The target was a DUF1653 domain-containing protein from the Terrabacteria group.

Target sequence: MREIEENKTYRHFKGNVYKVLFIGNDSEKTDENGNPVKVVIYKSNHDGKIWVRPYDNFISKVDKEKYPSAEQEYRFEMVD

Starting antibody Fv, numbered sequentially along each chain: VH: DVQLQESGPSLVKPSQTLSLTCSVTGDSVTTNGWSWIRKFPGNRLEYMGYVSDEGDSYYNPSLKSRISITRDTSKNQYYLDLNSVTTEDTATYYCANRLLYYWGQGTLVTVSA VL: DIVLTQSPATLSVTPGNSVSLSCRASQSIAALLHWYQQKSHESPRLLIKAASTLASGIPSRFSGSGSGTDFTLSINSVETEDFGMYFCQQSFDYPLTFGGGTKLEIK

Co-folded model of the target and the binder:
Amino acid sequence: MREIEENKTYRHFKGNVYKVLFIGNDSEKTDENGNPVKVVIYKSNHDGKIWVRPYDNFISKVDKEKYPSAEQEYRFEMVD
Amino acid sequence: DVQLQESGPSLVKPSQTLSLTCSVTGDSVTTNGWSWIRKFPGNRLEYMGYVSDEGDSYYNPSLKSRISITRDTSKNQYYLDLNSVTTEDTATYYCANRLLYYWGQGTLVTVSA
Amino acid sequence: DIVLTQSPATLSVTPGNSVSLSCRASQSIAALLHWYQQKSHESPRLLIKAASTLASGIPSRFSGSGSGTDFTLSINSVETEDFGMYFCQQSFDYPLTFGGGTKLEIK
């Protein structure tokens, strides 16, 4: 299982570059064990927008059936 | 294998619009992003912009008022239009994927009266 | 725009010797620096992606290193087909930018 690091730079497989700001908890969603869903809060390098997505989605692999020519194994890969 | 081929005129007059086509095979203009780059005499490379897999475009600010990058999903092609050209736009124009891993062979466009 | 400064502008080498080419970025670009070879009348050919990853089909005598602002392309035991232009390119921020190039020529 991959560990995401705060303050590190990640490249999305489509080419956009982001900085992970925080790992947090969703205040309204829980997982199958009753724990808050973890989220990744990250900032776009290009336009400065701040995004959030579930941690498990952030660490997931590229769907190679949908994107067969993708060069990355993971949707986000650390570049520093 | 992804292949890219530029086509269009090799000579354009000043003040006209330079229009180029990139034909893509081995991948789709709807599942990837695609870029234009040019190389000036003297070996200077300039990134011009891209069209995304969703059809949105990015343009280098140095060209923003003059450039358009579009696509035709039925033909699997994307296009460069550069308005109001001058002799300083003489360059070899390349199409490439958004990450610049695959390049076309390039086409020399000369802007001359 | 992020400026990439390549040095030297020209590098003369006898085949069989090893060389290193430098690319310096005007700000940190993490490891998002790529190297290309371009021979006369050809399109650029990707050699190294993300500072150190050898592109598919590129001989192992090519290698890359660096992170942040200082990057190096190394060619171990230069062969005659290696002469030509070498460019670095950053993908950290838009617009993407290229270095001015290093010409590798026979000594």
């Amino acid at each position: 299982m991959r560990e995401i690091e705060e303050n590190k730079t990640y490249r999305h497989f489509k080419g956009n570059v982001y900085k992970v700001l925080f790992i947090g908890n969703d205040s309204e969603k829980t997982d199958e064990n009753g724990n808050p869903v973890k989220v990744v809060i990250y900032k776009s390098n290009h336009d400065g927008k701040i995004w959030v997505r579930p941690y498990d989605n952030f660490i997931s692999k590229v769907d190679k059936e949908k994107y067969p020519s993708a060069e990355q194994e993971y949707r986000f890969e650390m570049v520093d | 294998d992804v292949q890219l081929q530029e086509s269009g005129p090799s000579l354009v007059k000043p003040s006209q619009t330079l229009s180029l086509t990139c034909s893509v095979t081995g991948d789709s203009v709807t599942t990837n992003g695609w870029s234009w780059i040019r190389k000036f005499p003297g070996n200077r490379l300039e990134y011009m912009g891209y069209v995304s897999d969703e059809g949105d475009s990015y343009y280098n600010p140095s060209l923003k008022s003059r450039i358009s990058i579009t696509r035709d999903t039925s033909k699997n092609q994307y296009y460069l239009d550069l308005n109001s050209v001058t002799t300083e736009d003489t360059a070899t124009y390349y199409c490439a994927n958004r990450l610049l891993y695959y390049w076309g062979q390039g086409t020399l466009v000369t802007v001359s009266a | 725009d992020i400026v990439l400064t390549q040095s030297p502008a020209t590098l003369s080498v006898t085949p069989g010797n090893s060389v290193s080419l430098s690319c310096r970025a005007s700000q940190s670009i993490a490891a998002l620096l790529h190297w290309y070879q371009q021979k006369s009348h050809e399109s650029p050919r990707l050699l190294i992606k993300a500072a150190s990853t050898l592109a598919s089909g590129i001989p192992s005598r090519f290698s890359g290193s660096g992170s942040g602002t200082d990057f190096t392309l190394s060619i171990n035991s230069v062969e005659t087909e290696d002469f030509g232009m070498y460019f670095c390119q950053q993908s950290f921020d838009y617009p993407l930018t290229f270095g001015g190039g290093t010409k590798l020529e026979i000594k």

All structures and binding effects were predicted, not measured, and may be mistaken.

## Round 1: VL 32

The predicted effect of VL p.Leu32Ile on binding was negative. In the parent, this CDR-L1 leucine rested against target Arg11, Val17 and Val79, whereas the variant could not be placed reliably on the target. Isoleucine is similarly hydrophobic but branches nearer the backbone, so shape probably mattered here. Leucine was kept.

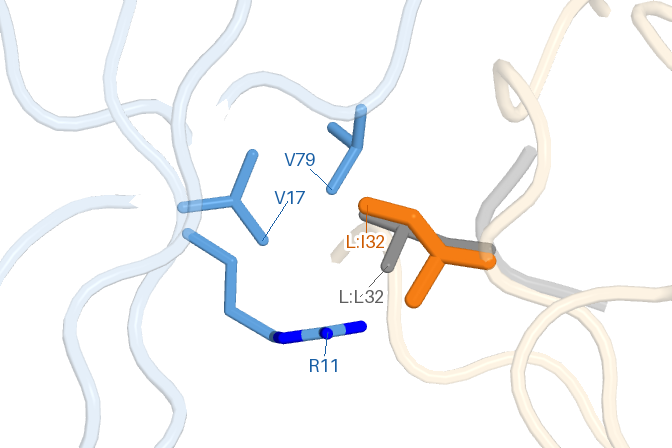
VL p.Leu32Ile, with the old side chain in gray, the new one in orange, and target Arg11, Val17 and Val79 in blue. Dashes in these pictures mark polar contacts in a single prediction; only those that persist from model to model count as bonds in the text.

## Round 2: VH 32 and 98

The binder was modified through VH p.Asn32Gln/p.Arg98Met, and its predicted affinity fell. VH Asn32 in CDR-H1 had hydrogen-bonded to target Ser69, and VH Arg98 in CDR-H3 to target Asn16. The longer glutamine only grazed Ser69, while methionine, which lacks arginine's hydrogen-bond donors, merely brushed target Lys14 and Asn16. Either loss could have been responsible, and neither replacement was retained.

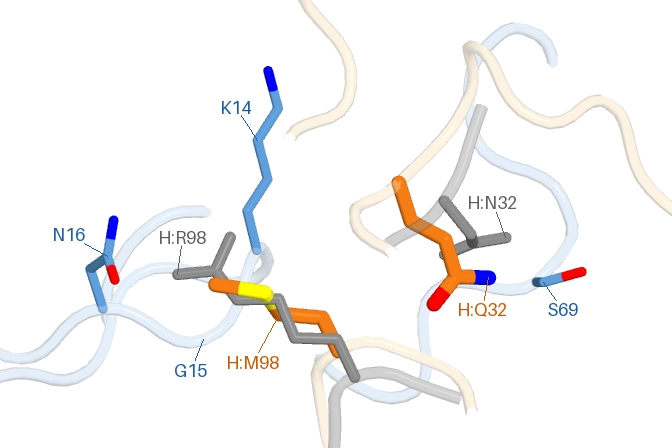
VH p.Asn32Gln/p.Arg98Met with target Lys14, Gly15, Asn16 and Ser69.

## Round 3: VL 93

VL p.Asp93Glu made no appreciable difference to modelled complex formation. The CDR-L3 aspartate had lain at the fringe of target Asn45 and His46, and glutamate found no lasting partner. Lengthening an acid with so little involvement apparently mattered little, and the parent stood.

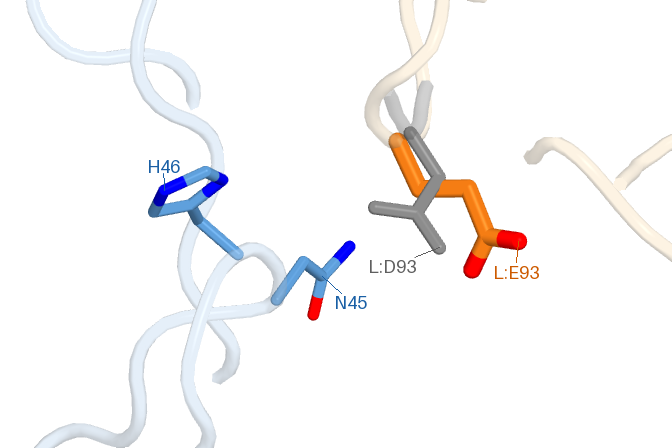
VL p.Asp93Glu with target Asn45 and His46.

## Round 4: VH 31 and 102

VH p.Thr31Ile/p.Tyr102Arg was evaluated for its effect on binding, and the prediction was neutral. In CDR-H1, isoleucine settled against target Tyr67, where threonine had only skimmed Lys66 and Tyr67. In CDR-H3, arginine exchanged the tyrosine's hydrogen bond to target Glu71 for a salt bridge, and VL Lys49 gained a hydrogen bond to the Glu71 backbone. These plausible contacts brought no net advantage, so the pair was set aside.

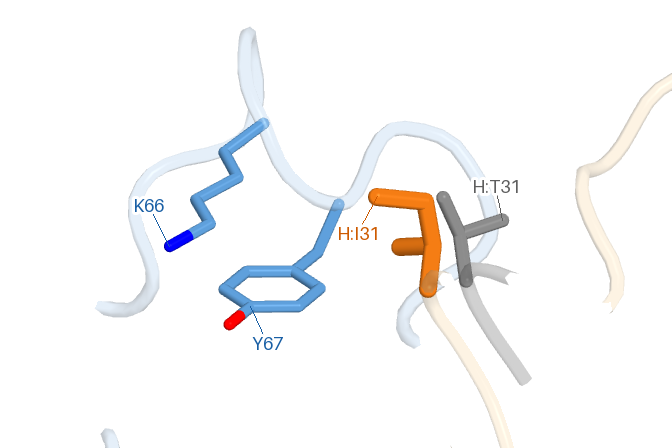
VH p.Thr31Ile with target Lys66 and Tyr67.

## Round 5: VH 101 and VL 92

With VH p.Tyr101Lys/VL p.Phe92Asp, the computed interaction with the target suffered severely. VH Tyr101 in CDR-H3 had leaned on target Glu71. VL Phe92 in CDR-L3 had covered target Val17 and Asn45, its backbone hydrogen-bonding to the latter. The variant had no dependable binding arrangement and was discarded. Trading aromatic rings for charges probably removed useful packing, although the two effects could not be separated.

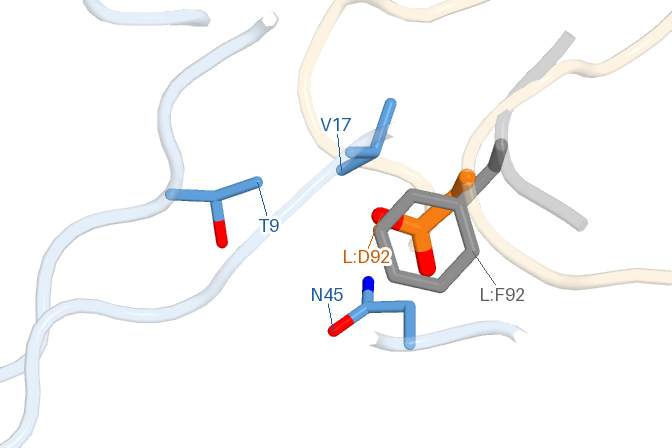
VL p.Phe92Asp with target Thr9, Val17 and Asn45.

## Round 6: VH 101 and VL 49

Modelling suggested that VH p.Tyr101Gln/VL p.Lys49Asn hindered recognition of the target. Glutamine stayed against target Glu71 and added a hydrogen bond to it. However, the salt bridge from framework residue VL Lys49 to Glu71 disappeared, leaving an asparagine that scarcely reached target Arg11, and VL Phe92 lost its packing against target Asn45. The missing charge pair was a plausible but unproven cause. The parent was retained.

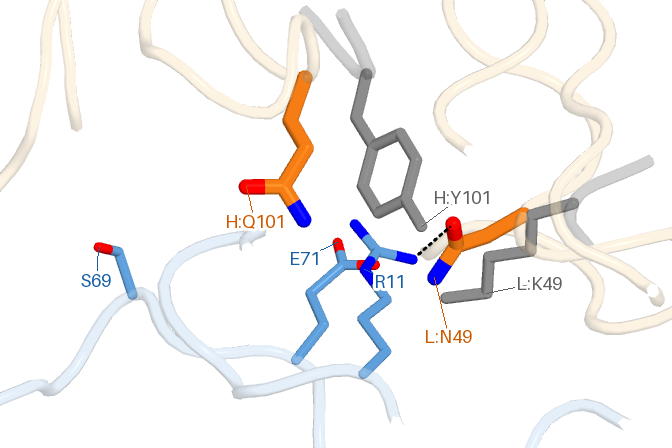
VH p.Tyr101Gln/VL p.Lys49Asn with target Arg11, Ser69 and Glu71.

## Round 7: VL 50

The predicted effect of VL p.Ala50Gln on binding was positive. The CDR-L2 alanine had made no persistent contact, while the longer glutamine lightly touched target Arg11, Gln72 and Val79. Meanwhile, VL Leu32 ceased to pack against Arg11. Extra reach may have helped, but such faint contacts did not fully explain the gain. This variant became the parent.

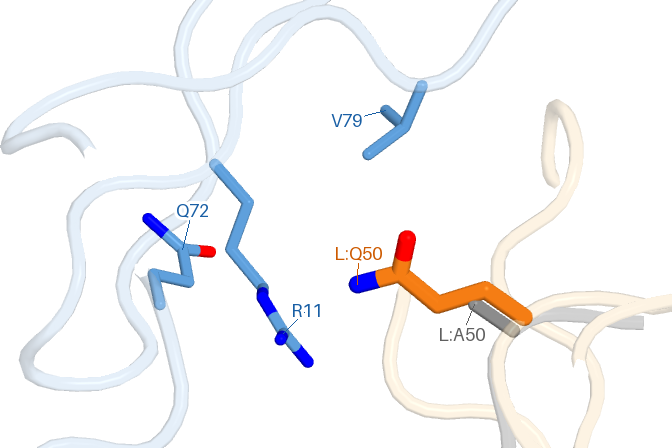
VL p.Ala50Gln with target Arg11, Gln72 and Val79.

## Round 8: VH 53

When the binder was modified through VH p.Asp53Ile, its expected affinity fell sharply. The CDR-H2 aspartate had lain against target Lys14 and formed a salt bridge with it. With isoleucine, no convincing complex emerged. A hydrocarbon side chain cannot complement the lysine's positive charge, which suggested that the salt bridge was an anchor. Aspartate stayed.

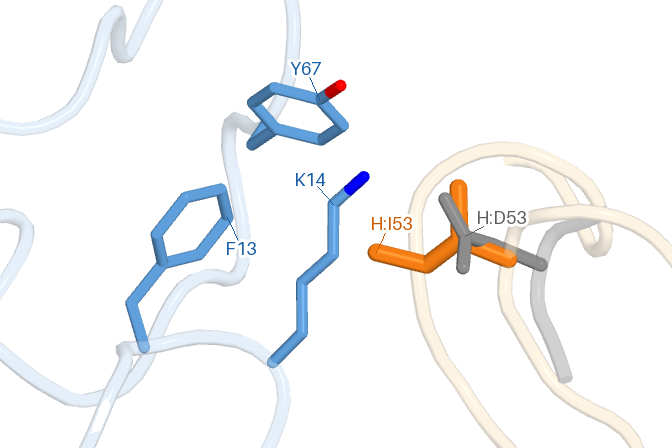
VH p.Asp53Ile with target Phe13, Lys14 and Tyr67.

## Round 9: VH 101

The consequence of VH p.Tyr101Ser for complex formation was a predicted gain. In this parent, the tyrosine hydrogen-bonded to target Arg11 and rested on target Glu71. Serine instead hydrogen-bonded to Glu71, and VH Asn97 acquired a bond to that glutamate as VH Tyr102 lost its own. The small hydroxyl side chain may have let CDR-H3 arrange its donors better around the acid. Serine was carried forward.

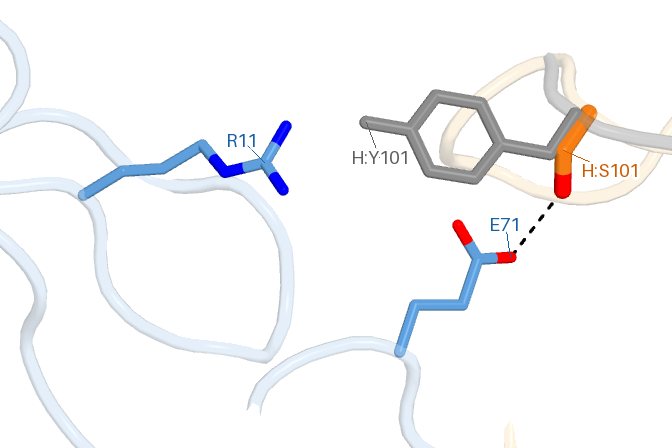
VH p.Tyr101Ser with target Arg11 and Glu71.

## Round 10: VL 31

VL p.Ala31Lys was assessed for its effect on binding, and the computed verdict was neutral. This CDR-L1 position kept its main-chain hydrogen bond to the backbone of target Val79, and the long lysine side chain added packing against that valine. The extra contact seemed insufficient by itself, and the parent was unchanged.

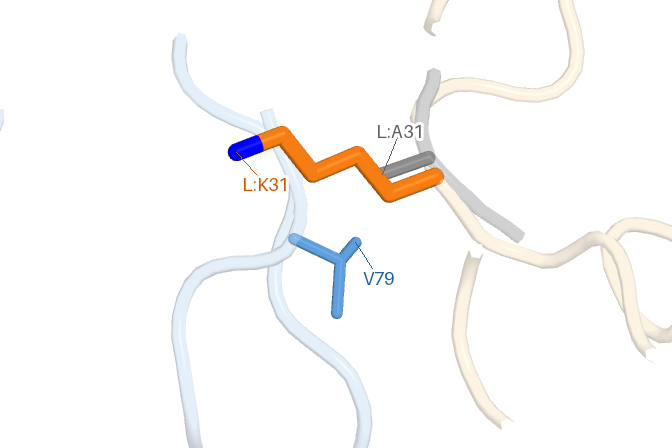
VL p.Ala31Lys with target Val79.

## Round 11: VL 31 and 94

The modelled interaction between the target and the VL p.Ala31Lys/p.Tyr94Met variant benefited. Lysine behaved as before at target Val79. In CDR-L3, the flexible methionine nestled against target His46, which tyrosine had hardly reached. VH Arg98 also gained packing against target Gly15 and lost a hydrogen bond to the backbone of target Lys14. Since lysine alone had been neutral, the gain probably required methionine, either independently or in concert with it. Both replacements entered the parent.

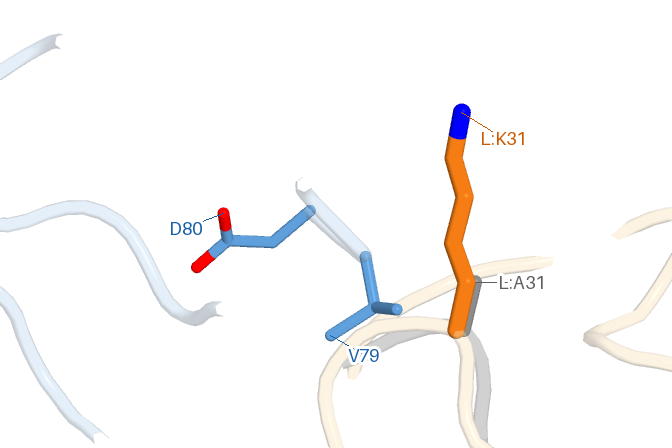
VL p.Ala31Lys with target Val79 and Asp80.

## Round 12: VH 26 and 31

Modelling suggested that VH p.Gly26Tyr/p.Thr31His left recognition of the target essentially unaffected. Within CDR-H1, tyrosine gave up the glycine's marginal contact with target Ser69. Histidine lay against target Pro68, whereas threonine had grazed target Lys66 and Tyr67. Elsewhere, VL Asp93 gained a hydrogen bond to target His46. As in round 4, a pair that added packing at VH 31 offered no net benefit and was dropped.

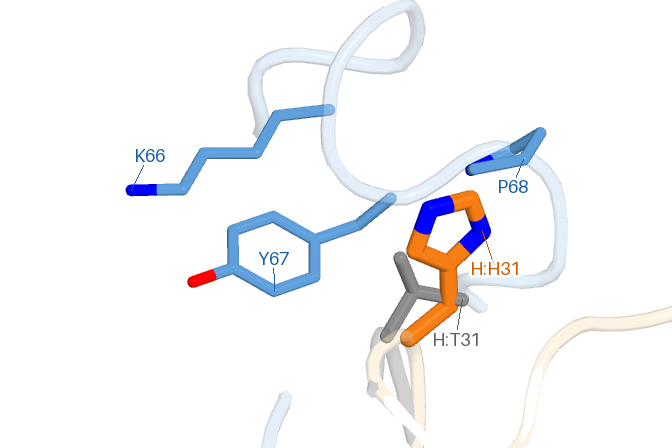
VH p.Thr31His with target Lys66, Tyr67 and Pro68.

## Round 13: VH 32

The computed effect of VH p.Asn32Asp on binding was negative. The asparagine by now only brushed target Ser69, and aspartate held no stable contact. Elsewhere, VH Asn97 lost its hydrogen bond to target Glu71, and VH Arg98 and Leu99 lost packing against target Gly15 and Arg11, respectively. In exchange, VH Thr31 met target Pro68, VH Asp53 hydrogen-bonded to target Tyr67, and VH Arg98 regained its bond to the target Lys14 backbone. The added charge may have unsettled neighboring loops, although the local contacts explained little. Asparagine was kept.

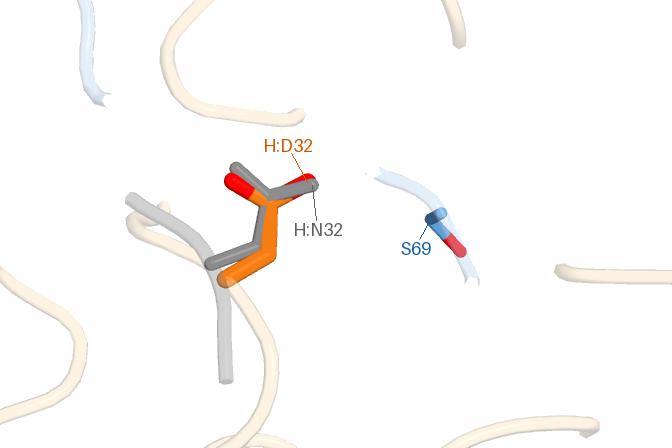
VH p.Asn32Asp with target Ser69.

## Round 14: VL 31 and 50

The binder was altered through VL p.Lys31Arg/p.Gln50Leu, and its predicted affinity rose. Arginine preserved the main-chain bond and packing at target Val79, while its side chain added hydrogen bonds to the backbone of target Met78 and Val79. Leucine lay against target Arg11, which glutamine had only skimmed, and VH Leu99 lost its packing there. Arginine's guanidinium group suits exposed carbonyls, and leucine suits the aliphatic stem of Arg11, so either could have contributed. Both were adopted.

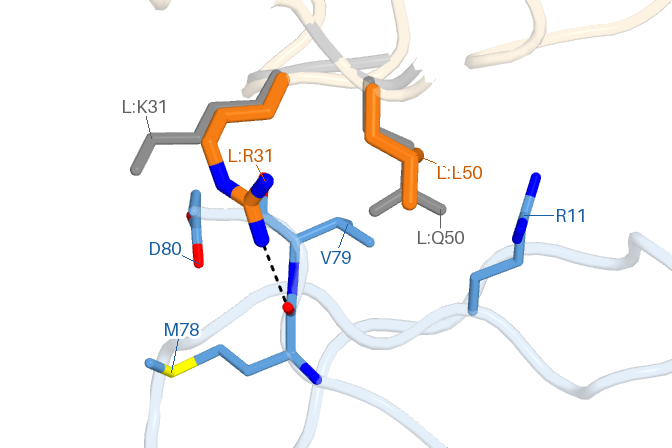
VL p.Lys31Arg/p.Gln50Leu with target Arg11, Met78, Val79 and Asp80.

## Round 15: VL 31

The consequence of VL p.Arg31Asn for complex formation was a predicted loss. Asparagine retained the main-chain bond and packing at target Val79, but the side-chain bonds to the backbone of target Met78 and Val79 vanished. It was presumably too short to make them, which supported a role for arginine's reach. The parent was retained.

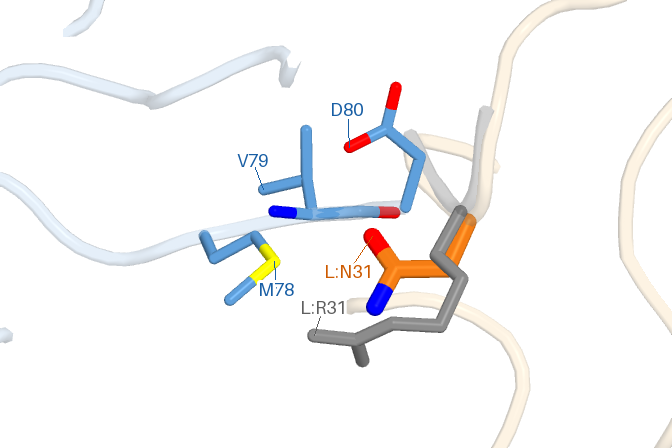
VL p.Arg31Asn with target Met78, Val79 and Asp80.

## The resulting design

The best design came from round 14. Relative to the start, it carried VH p.Tyr101Ser and VL p.Ala31Arg/p.Ala50Leu/p.Tyr94Met, and it was predicted to bind far better, through a confidently modelled interface.

Final sequence: VH: DVQLQESGPSLVKPSQTLSLTCSVTGDSVTTNGWSWIRKFPGNRLEYMGYVSDEGDSYYNPSLKSRISITRDTSKNQYYLDLNSVTTEDTATYYCANRLLSYWGQGTLVTVSA VL: DIVLTQSPATLSVTPGNSVSLSCRASQSIARLLHWYQQKSHESPRLLIKLASTLASGIPSRFSGSGSGTDFTLSINSVETEDFGMYFCQQSFDMPLTFGGGTKLEIK

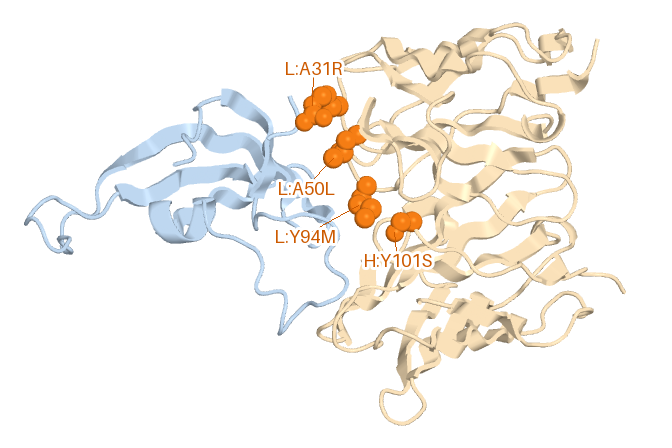
The whole final complex, with the target in pale blue, the binder in pale orange, and side chains that differ from the start as orange spheres.

## What the predictions favored

On VH, the predictions favored mainly polar complementarity: an acid at position 53 for target Lys14, Arg98 against target Gly15 and Asn16, and a small hydrogen-bond donor at 101, which joined VH Asn97 and Leu99 around target Glu71. VH Asp27 hydrogen-bonded to target Ser69 but was never varied.

On VL, they favored arginine at 31 to reach the backbone of target Met78 and Val79, and leucine at 32 against target Val17 and Val79. They also favored a side chain larger than alanine at VL 50, facing target Arg11. Support for VL Phe92 beside target Asn45, VL Met94 near target His46, VL Lys49 and VH Arg98 came only from paired replacements and was less certain.

The predictions argued most strongly against a hydrophobic replacement for VH Asp53 and against introducing charges at VH 101 and VL 92 together. They also disfavored β-branching at VL 32, an acid at VH 32 and a short amide in place of VL Arg31. Extra contacts at the periphery, as at VH 31, did not reliably improve predicted binding.